The surface that this nanobody covers is a shallow, mostly nonpolar patch edged with polar groups, formed where two helices of the target meet a strand and the loop leading into it. The target is the RNA 2',3'-cyclic phosphodiesterase of Calditerrivibrio nitroreducens. Everything said here about structure, contacts and binding is computed from structural models; none of it has been measured.

Target sequence: MRSFIALDLKEDNKKSILNYVSGFRGILVGKFIPESQLHSTLFFFEDFKGNLNDLKAFFKEVAFSPFDLEITGFDYFSFKDNPTILFLKYKTQRLYDYYKHLKDFLDRYKISYDKKPFKEHITVCRIKKVDDLDLFRRRILSANETFFPVTITVPSISFYRSKLMSSGPVYEKLFSLGGV

Starting nanobody: QVQLVESGGGSVQAGGSLRLSCAASGKFLKPISMGWFRQAPGKEREGVAALIPGVTNPYYADSVKGRFTVSLDNAKNTVYLQMNSLKPEDTALYYCAAQFLVLDSSGRAVLEGYWGQGTQVTVSA

This is the structural model for those sequences.
Amino acid sequence: MRSFIALDLKEDNKKSILNYVSGFRGILVGKFIPESQLHSTLFFFEDFKGNLNDLKAFFKEVAFSPFDLEITGFDYFSFKDNPTILFLKYKTQRLYDYYKHLKDFLDRYKISYDKKPFKEHITVCRIKKVDDLDLFRRRILSANETFFPVTITVPSISFYRSKLMSSGPVYEKLFSLGGV
Amino acid sequence: QVQLVESGGGSVQAGGSLRLSCAASGKFLKPISMGWFRQAPGKEREGVAALIPGVTNPYYADSVKGRFTVSLDNAKNTVYLQMNSLKPEDTALYYCAAQFLVLDSSGRAVLEGYWGQGTQVTVSA
């Protein structure tokens, strides 16, 4: 089962994200993440092989309190010097305790996940092409120089199934930390 | 394509008030954010307060919450910073900063950041 564990973002905060992202539509080709799918991934599973009942029981036992992220600017990931992901970076104090609890469970139960180093990010565009890389880099720097922090609430951390549809992936929330 | 002009700085004793103004002029599609940064001598520039469309509440730095109020006059494209209960620690060069959606030379809509020249605020003990 294709799936992931992610930070959910409060709905009214998602619109502010899309306003910032609008300034990149003219300088890259890619798939911009729709409002309903904005999130911050903690763990990704190409094929989840764990026991869902065990994971759900663990999720129910972890006490969860909503917390804030501070969005601080734009950045991007590359593959072989080509940008592939445009994202918003953020800071938070509360995430690492949850991340560690989740990681410890996954490792103890030998559940395989994508082993890329964790980085706090909200993907806003999956980039297919950037025609002018120097322009793209300059826009990132310019946007960051004048970026005012945006506080976004994380109301839940959830396990999602990703289903492939003819129109693209559709996400189904299965359960959340604290049993909701 | 956009110019930002600050005004309203000056000197005041601790506990006093000042109102900063920043007028935006030039060619743009729409504002994305407008607000204020400050920089004290020997310190890094820090964000102070901003209005960000689509965000329910303005941004305020923790050090100014409850004392400063940011507001916008859409008709004049002017952002204001009302600074009350000023402290010597508020002494800094205050910069208006904004991000606009603009057309570049190729006709593409892009996000651009702009800075004013700065206005000095000095708060004496």

Residues are numbered sequentially along each chain. One target helix offers Ser16, Asn19, Tyr20 and Gly23; the other offers Arg139, Ser142, Ala143 and Thr146. Phe148 and Pro149 sit in the loop between that second helix and the strand holding Val150. The nanobody reaches this surface with its three variable loops, CDR1 to CDR3, and part of its framework. In the starting model, the binder's Ile32 (CDR1) and Ile52 (CDR2) rest on the target's Tyr20, while its Ala50, Tyr59 and Ala97 gather around Phe148. In CDR3, Gln99 hydrogen-bonds near Ala143 and Thr146, Leu111 meets Gly23, and Glu112 forms a salt bridge with Arg139. The starting nanobody is the first running best.

The first mutant carries two CDR3 substitutions, asparagine in place of Ala97 and glutamate in place of Val110. Predicted affinity falls sharply, and the running best stays as it is. Beforehand, Ala97 touches the target's Phe148 and Val110 lies along Arg139. The mutant's model is too uncertain to show what replaces these contacts, so the loss cannot be assigned to either substitution.

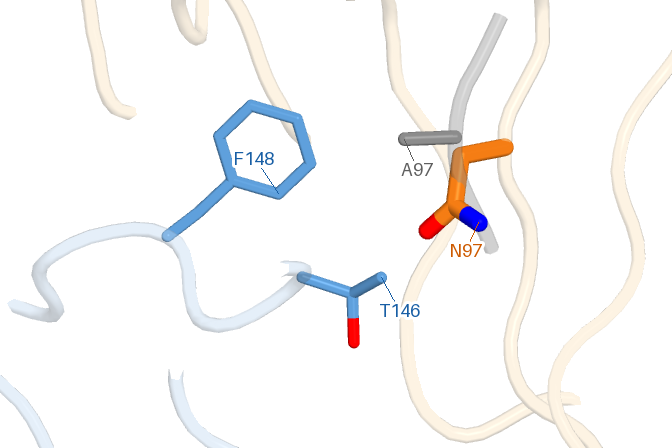
Asparagine (orange) in place of the binder's Ala97 (gray), with the target's Thr146 and Phe148 in blue. The close-ups each come from a single predicted structure, whose polar contacts are dashed; some don't hold up in repeat predictions, and the text doesn't count them.

Next, serine in place of Gly113, near the end of CDR3. Predicted affinity is essentially unchanged, so the running best is kept. Gly113 makes only slight contact with the target's Ser142 and Thr146. Ser113 hydrogen-bonds to both residues and to the backbone of Ser142, and the binder's Trp115 gains contact with Glu145, while Ala97 loses Phe148. The added polar contacts may simply be offset by that loss.

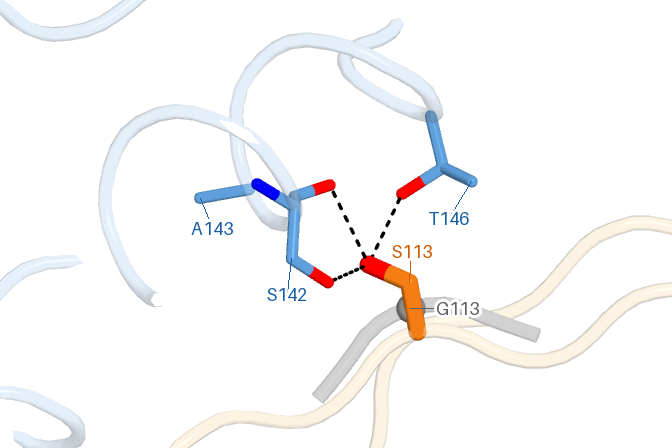
Serine in place of the binder's Gly113, near the target's Ser142, Ala143 and Thr146.

At the same position, another mutant has glutamine in place of Gly113. Predicted binding is weaker, and the substitution is not carried forward. Gln113 touches the target's Ser142 and Thr146 more fully than glycine does, but elsewhere Ala97 loses Phe148 and Leu111 loses its backbone hydrogen bond with Gly23. Size is a likely reason: glutamine is much longer than serine and may push CDR3 out of place.

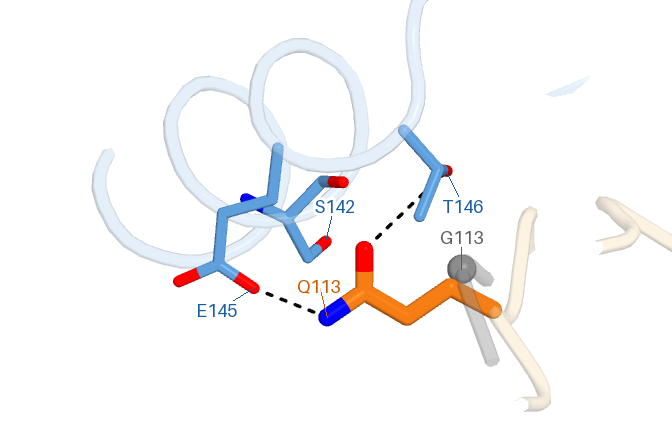
Glutamine in place of the binder's Gly113, near the target's Ser142, Glu145 and Thr146.

Isoleucine in place of Gly113 gives the next mutant. The substitution is predicted to be severely damaging, and Gly113 remains in the running best. No reliable arrangement emerges from the model, so the new contacts cannot be described. The result is consistent with limited room here, since isoleucine is bulky and branched as well as nonpolar.

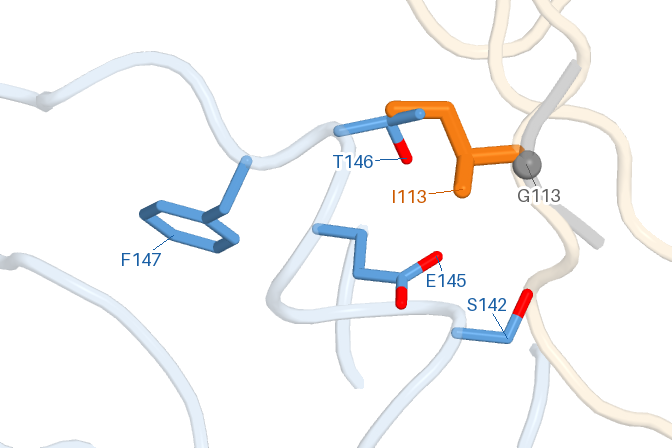
Isoleucine in place of the binder's Gly113, laid onto the earlier design's pose, near the target's Ser142, Glu145, Thr146 and Phe147.

The next mutant has tryptophan in place of Gln99, in the middle of CDR3. The predicted effect is strongly negative, and the running best does not change. Gln99 hydrogen-bonds to the backbone of the target's Ala143 and Thr146 and to the side chain of Thr146, which it also touches. With Trp99 the modelled interface is not dependable enough to read. The large, rigid ring system is probably too big for the space that glutamine occupies.

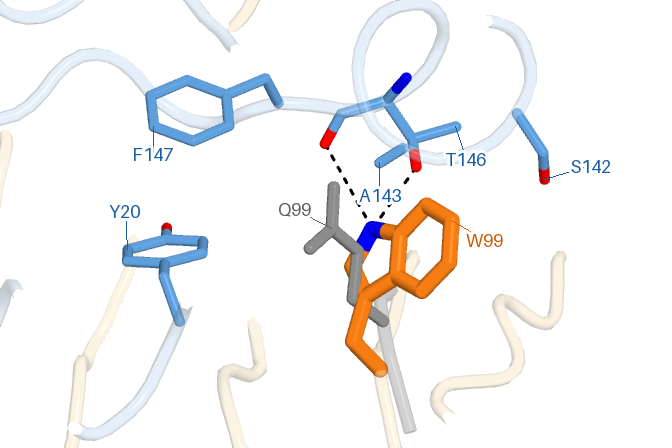
Tryptophan in place of the binder's Gln99, near the target's Tyr20, Ser142, Ala143, Thr146 and Phe147.

In CDR2, a mutant has serine in place of Pro53. Predicted affinity increases, and this mutant becomes the running best. Pro53 meets the target's Asn19 through a backbone hydrogen bond; Ser53 makes a hydrogen bond to Asn19 with its side chain instead. Gln99 gives up its bond to the backbone of Thr146. A small polar side chain plausibly suits the polar Asn19 better than proline's nonpolar ring.

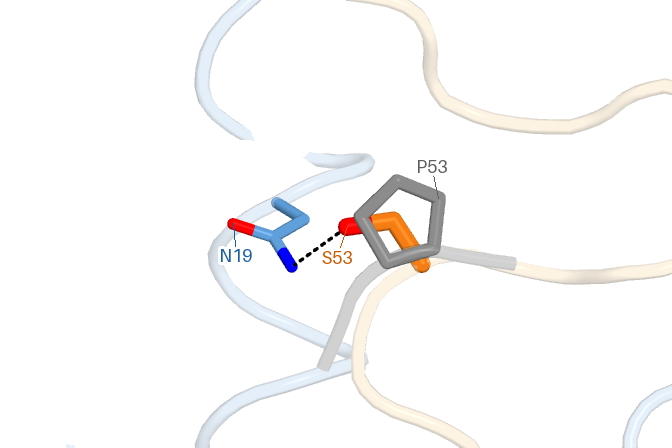
Serine in place of the binder's Pro53, beside the target's Asn19.

With Ser53 in place, the following mutant has aspartate in place of Glu112, in CDR3. The substitution is predicted to be tolerated, with no real change in affinity, and the running best stands. Glu112 forms a salt bridge with the target's Arg139. Asp112 keeps it and adds a hydrogen bond to Ser142, while Arg108 gains contact with Ile27. Both side chains carry the same negative charge, which may explain why the exchange matters so little.

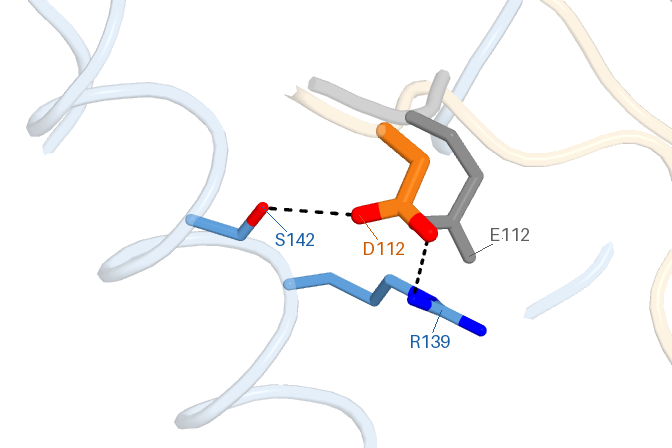
Aspartate in place of the binder's Glu112, near the target's Arg139 and Ser142.

Asparagine in place of Ala97 now returns as a single substitution. Predicted binding is far weaker, and Ala97 is retained. The alanine rests on the target's Phe148, whereas Asn97 touches Thr146 instead. Gln99 exchanges its bond to the backbone of Ala143 for one to that of Thr146, and Leu111 loses its backbone bond with Gly23. A polar side chain is probably a poor partner for aromatic Phe148. Alone, this substitution is enough for a large predicted loss; what Glu110 adds in the earlier pair remains unknown.

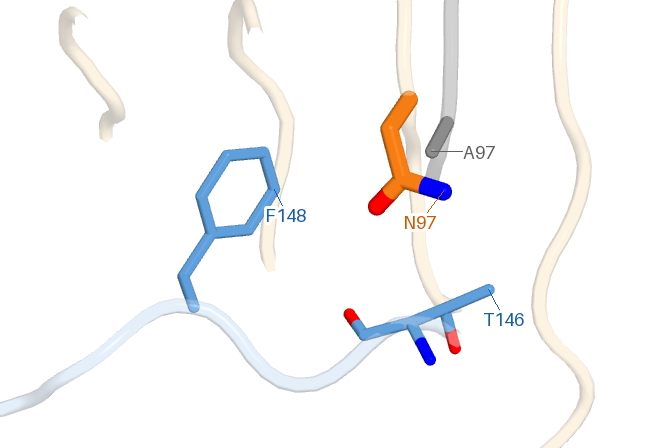
Asparagine in place of the binder's Ala97, on its own, near the target's Thr146 and Phe148.

In CDR1, the next mutant has aspartate in place of Met34. Predicted affinity stays level, and the substitution is not adopted. Before and after, residue 34 has only marginal contact with the target's Phe148. Val55 gains contact with Val150, and Gln99 regains a bond to the backbone of Thr146. So slight a role at the interface may be why even a new negative charge changes little.

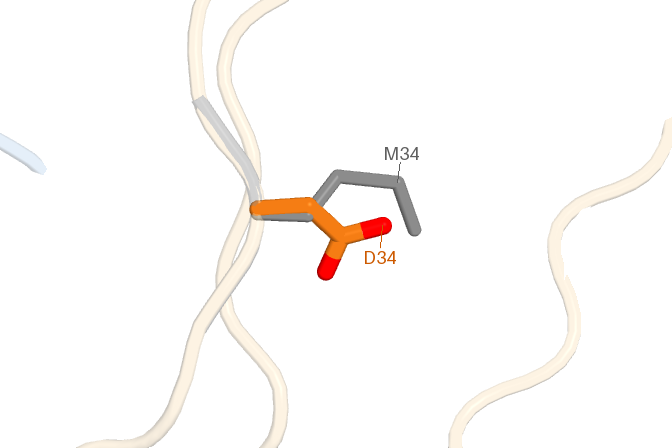
Aspartate in place of the binder's Met34, with no target residue close enough to be drawn.

Serine in place of Arg108, in CDR3, makes the next mutant. It is predicted to bind about as well as the running best, which is retained. Arg108 lies against the target's Gly26, and Ser108 only grazes it. The arginine's contact seems to contribute little here.

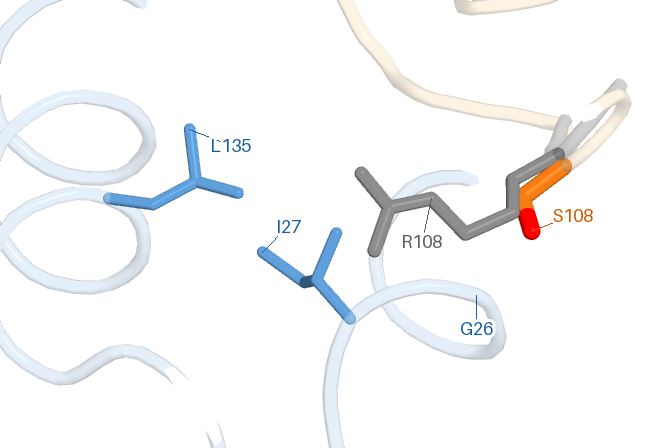
Serine in place of the binder's Arg108, near the target's Gly26, Ile27 and Leu135.

Also in CDR3, a mutant has glutamate in place of Asp104. The predicted effect is neutral, and Asp104 stays. Asp104 comes only marginally near the target's Arg139, while the longer Glu104 forms a salt bridge with it. The running best already pairs Glu112 with this arginine, so a second acidic partner may add little.

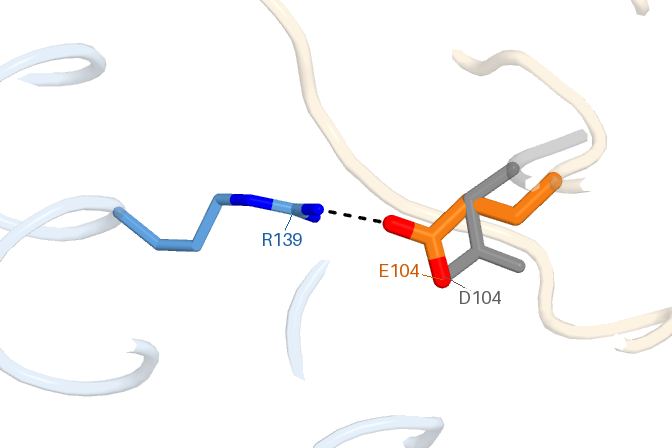
Glutamate in place of the binder's Asp104, near the target's Arg139.

The next mutant combines two CDR3 substitutions, tyrosine in place of Arg108 and tyrosine in place of Leu111. Together they are predicted to be highly damaging, and neither is kept. Tyr108 has less contact with the target's Gly26 than arginine does. Tyr111 keeps leucine's contact and backbone bond with Gly23 and also reaches Ala143. Gly54 and Gln99 even gain hydrogen bonds, to Ser16 and to the backbone of Thr146. These contacts do not explain the loss, and the pair does not show which tyrosine is responsible.

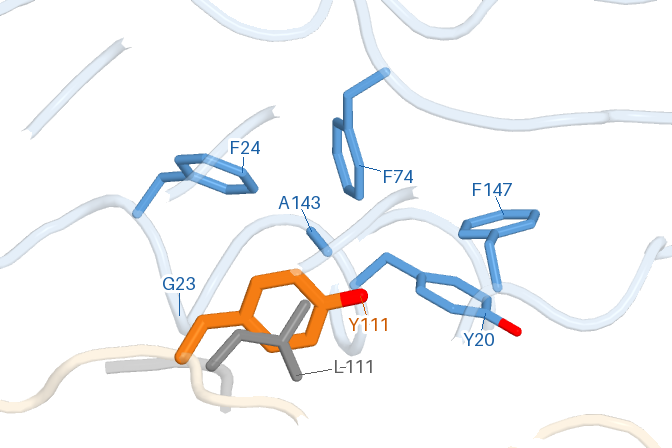
Tyrosine in place of the binder's Leu111, near the target's Tyr20, Gly23, Phe24, Phe74, Ala143 and Phe147.

Position 99 changes again in a mutant with leucine in place of Gln99. Predicted affinity rises, and Leu99 joins Ser53 in the running best. Glutamine's hydrogen bonds to Thr146 and to the backbone of Ala143 disappear; Leu99 lies against the target's Tyr20 and Ala143 instead. Leu111 loses its backbone bond with Gly23 but gains Tyr20, Phe24 and Phe74. A nonpolar side chain of moderate size appears to suit this largely nonpolar spot, where the much larger tryptophan does not.

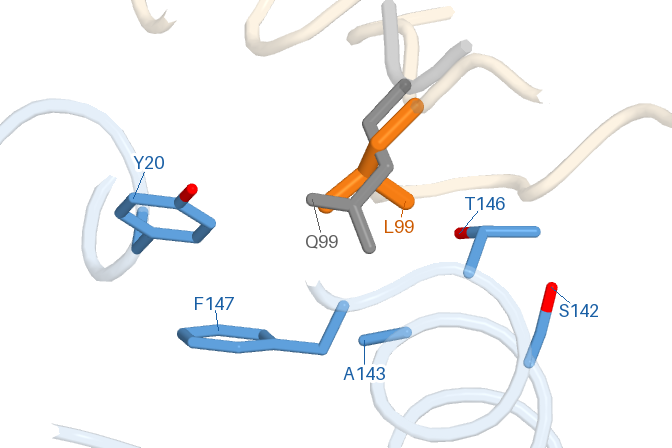
Leucine in place of the binder's Gln99, near the target's Tyr20, Ser142, Ala143, Thr146 and Phe147.

Two CDR1 substitutions come together next, arginine in place of Lys30 and valine in place of Gly35. Predicted affinity drops steeply, and the running best is unchanged. Lys30 hydrogen-bonds to the target's Asn19, whereas Arg30 bonds to Ser22. Val35 presses on Phe148, which Gly35 scarcely reaches. Around them, Phe37 loses Phe148, Ile52 loses Val150 and Tyr59 trades Pro149 for Val150. The added bulk at position 35 may disturb its neighbors, but the two effects cannot be separated.

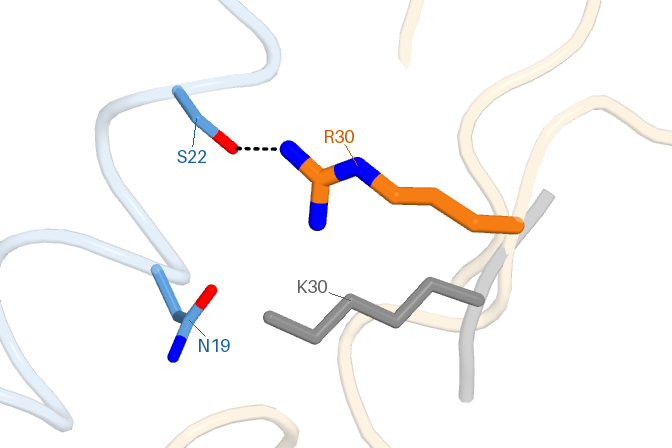
Arginine in place of the binder's Lys30, near the target's Asn19 and Ser22.

Another mutant has isoleucine in place of Pro31, in CDR1, and glutamine in place of Val55, in CDR2. Predicted binding is stronger, and both substitutions are carried forward. Neither Pro31 nor Ile31 has a lasting contact with the target. Val55 makes slight contact with Ser16 and Val150; Gln55 touches both more fully and hydrogen-bonds to Ser16. A polar side chain facing serine offers a plausible reason, though a contribution from Ile31 cannot be excluded.

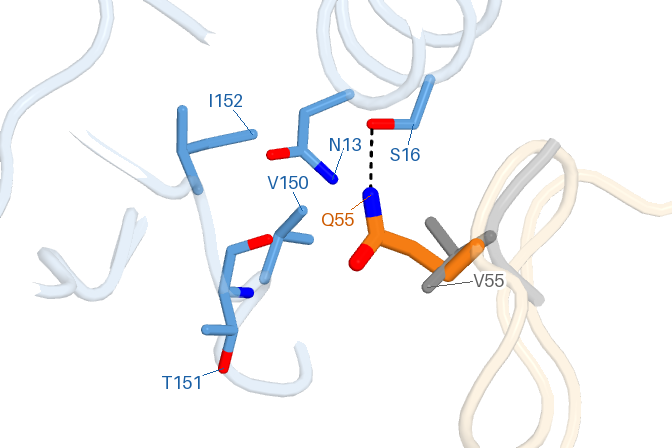
Glutamine in place of the binder's Val55, near the target's Asn13, Ser16, Val150, Thr151 and Ile152.

Proline in place of Ala50, in CDR2, is tested on this background. The substitution is predicted to be very damaging, and Ala50 stays. Ala50 sits against the target's Phe148, but Pro50 meets Val150. Although Ser33, Phe37 and Ile52 pick up new contacts, Phe37 loses Thr146, and the side-chain hydrogen bonds from Ser53 to Asn19 and from Gln55 to Ser16 vanish. Proline's bulkier, rigid ring probably shifts the surrounding loop.

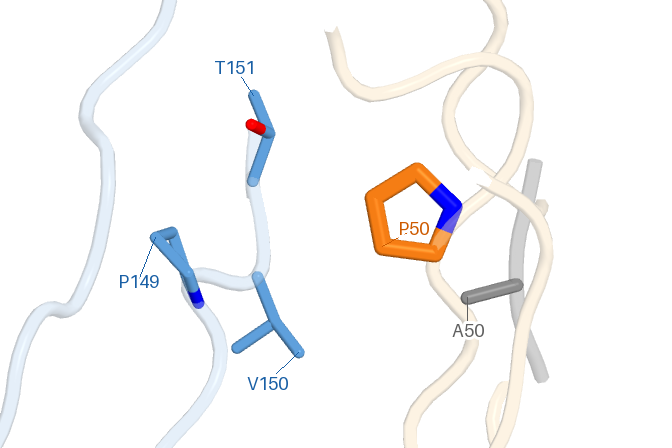
Proline in place of the binder's Ala50, with the old binder laid onto the new pose, near the target's Pro149, Val150 and Thr151.

The overall best is therefore the mutant carrying Ile31, Ser53, Gln55 and Leu99, with a predicted affinity far above that of the starting nanobody.

Final nanobody: QVQLVESGGGSVQAGGSLRLSCAASGKFLKIISMGWFRQAPGKEREGVAALISGQTNPYYADSVKGRFTVSLDNAKNTVYLQMNSLKPEDTALYYCAALFLVLDSSGRAVLEGYWGQGTQVTVSA

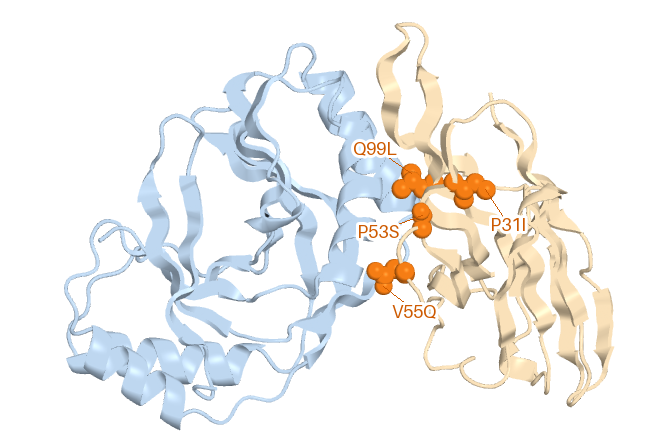
The whole final complex, target in pale blue and binder in pale orange, with the side chains that differ from the start as orange spheres.

What the predictions favor on this target is a nonpolar center with small polar contacts at its edge. At the center, position 99 wants a mid-sized nonpolar side chain such as leucine, which with Leu111 covers the target's Tyr20 and its neighbors; tryptophan is to be avoided. Around Phe148, positions 50 and 97 favor alanine over the proline and asparagine tried there. Ile32, Phe37, Ile52, Tyr59 and Trp115 complete the nonpolar contact, though none of them is varied here.

At the edge, serine at position 53 suits Asn19, and glutamine at 55 suits Ser16, with the reservation that Gln55 arrives together with Ile31. Position 113 calls for something small: glycine and serine are predicted to serve equally well, glutamine less well and isoleucine far worse. New acidic contacts with Arg139 bring no predicted gain, and positions 34 and 108 tolerate the single changes tested. The paired changes at 30 and 35, and the two tyrosines at 108 and 111, are best avoided as combinations, since their separate effects remain unknown.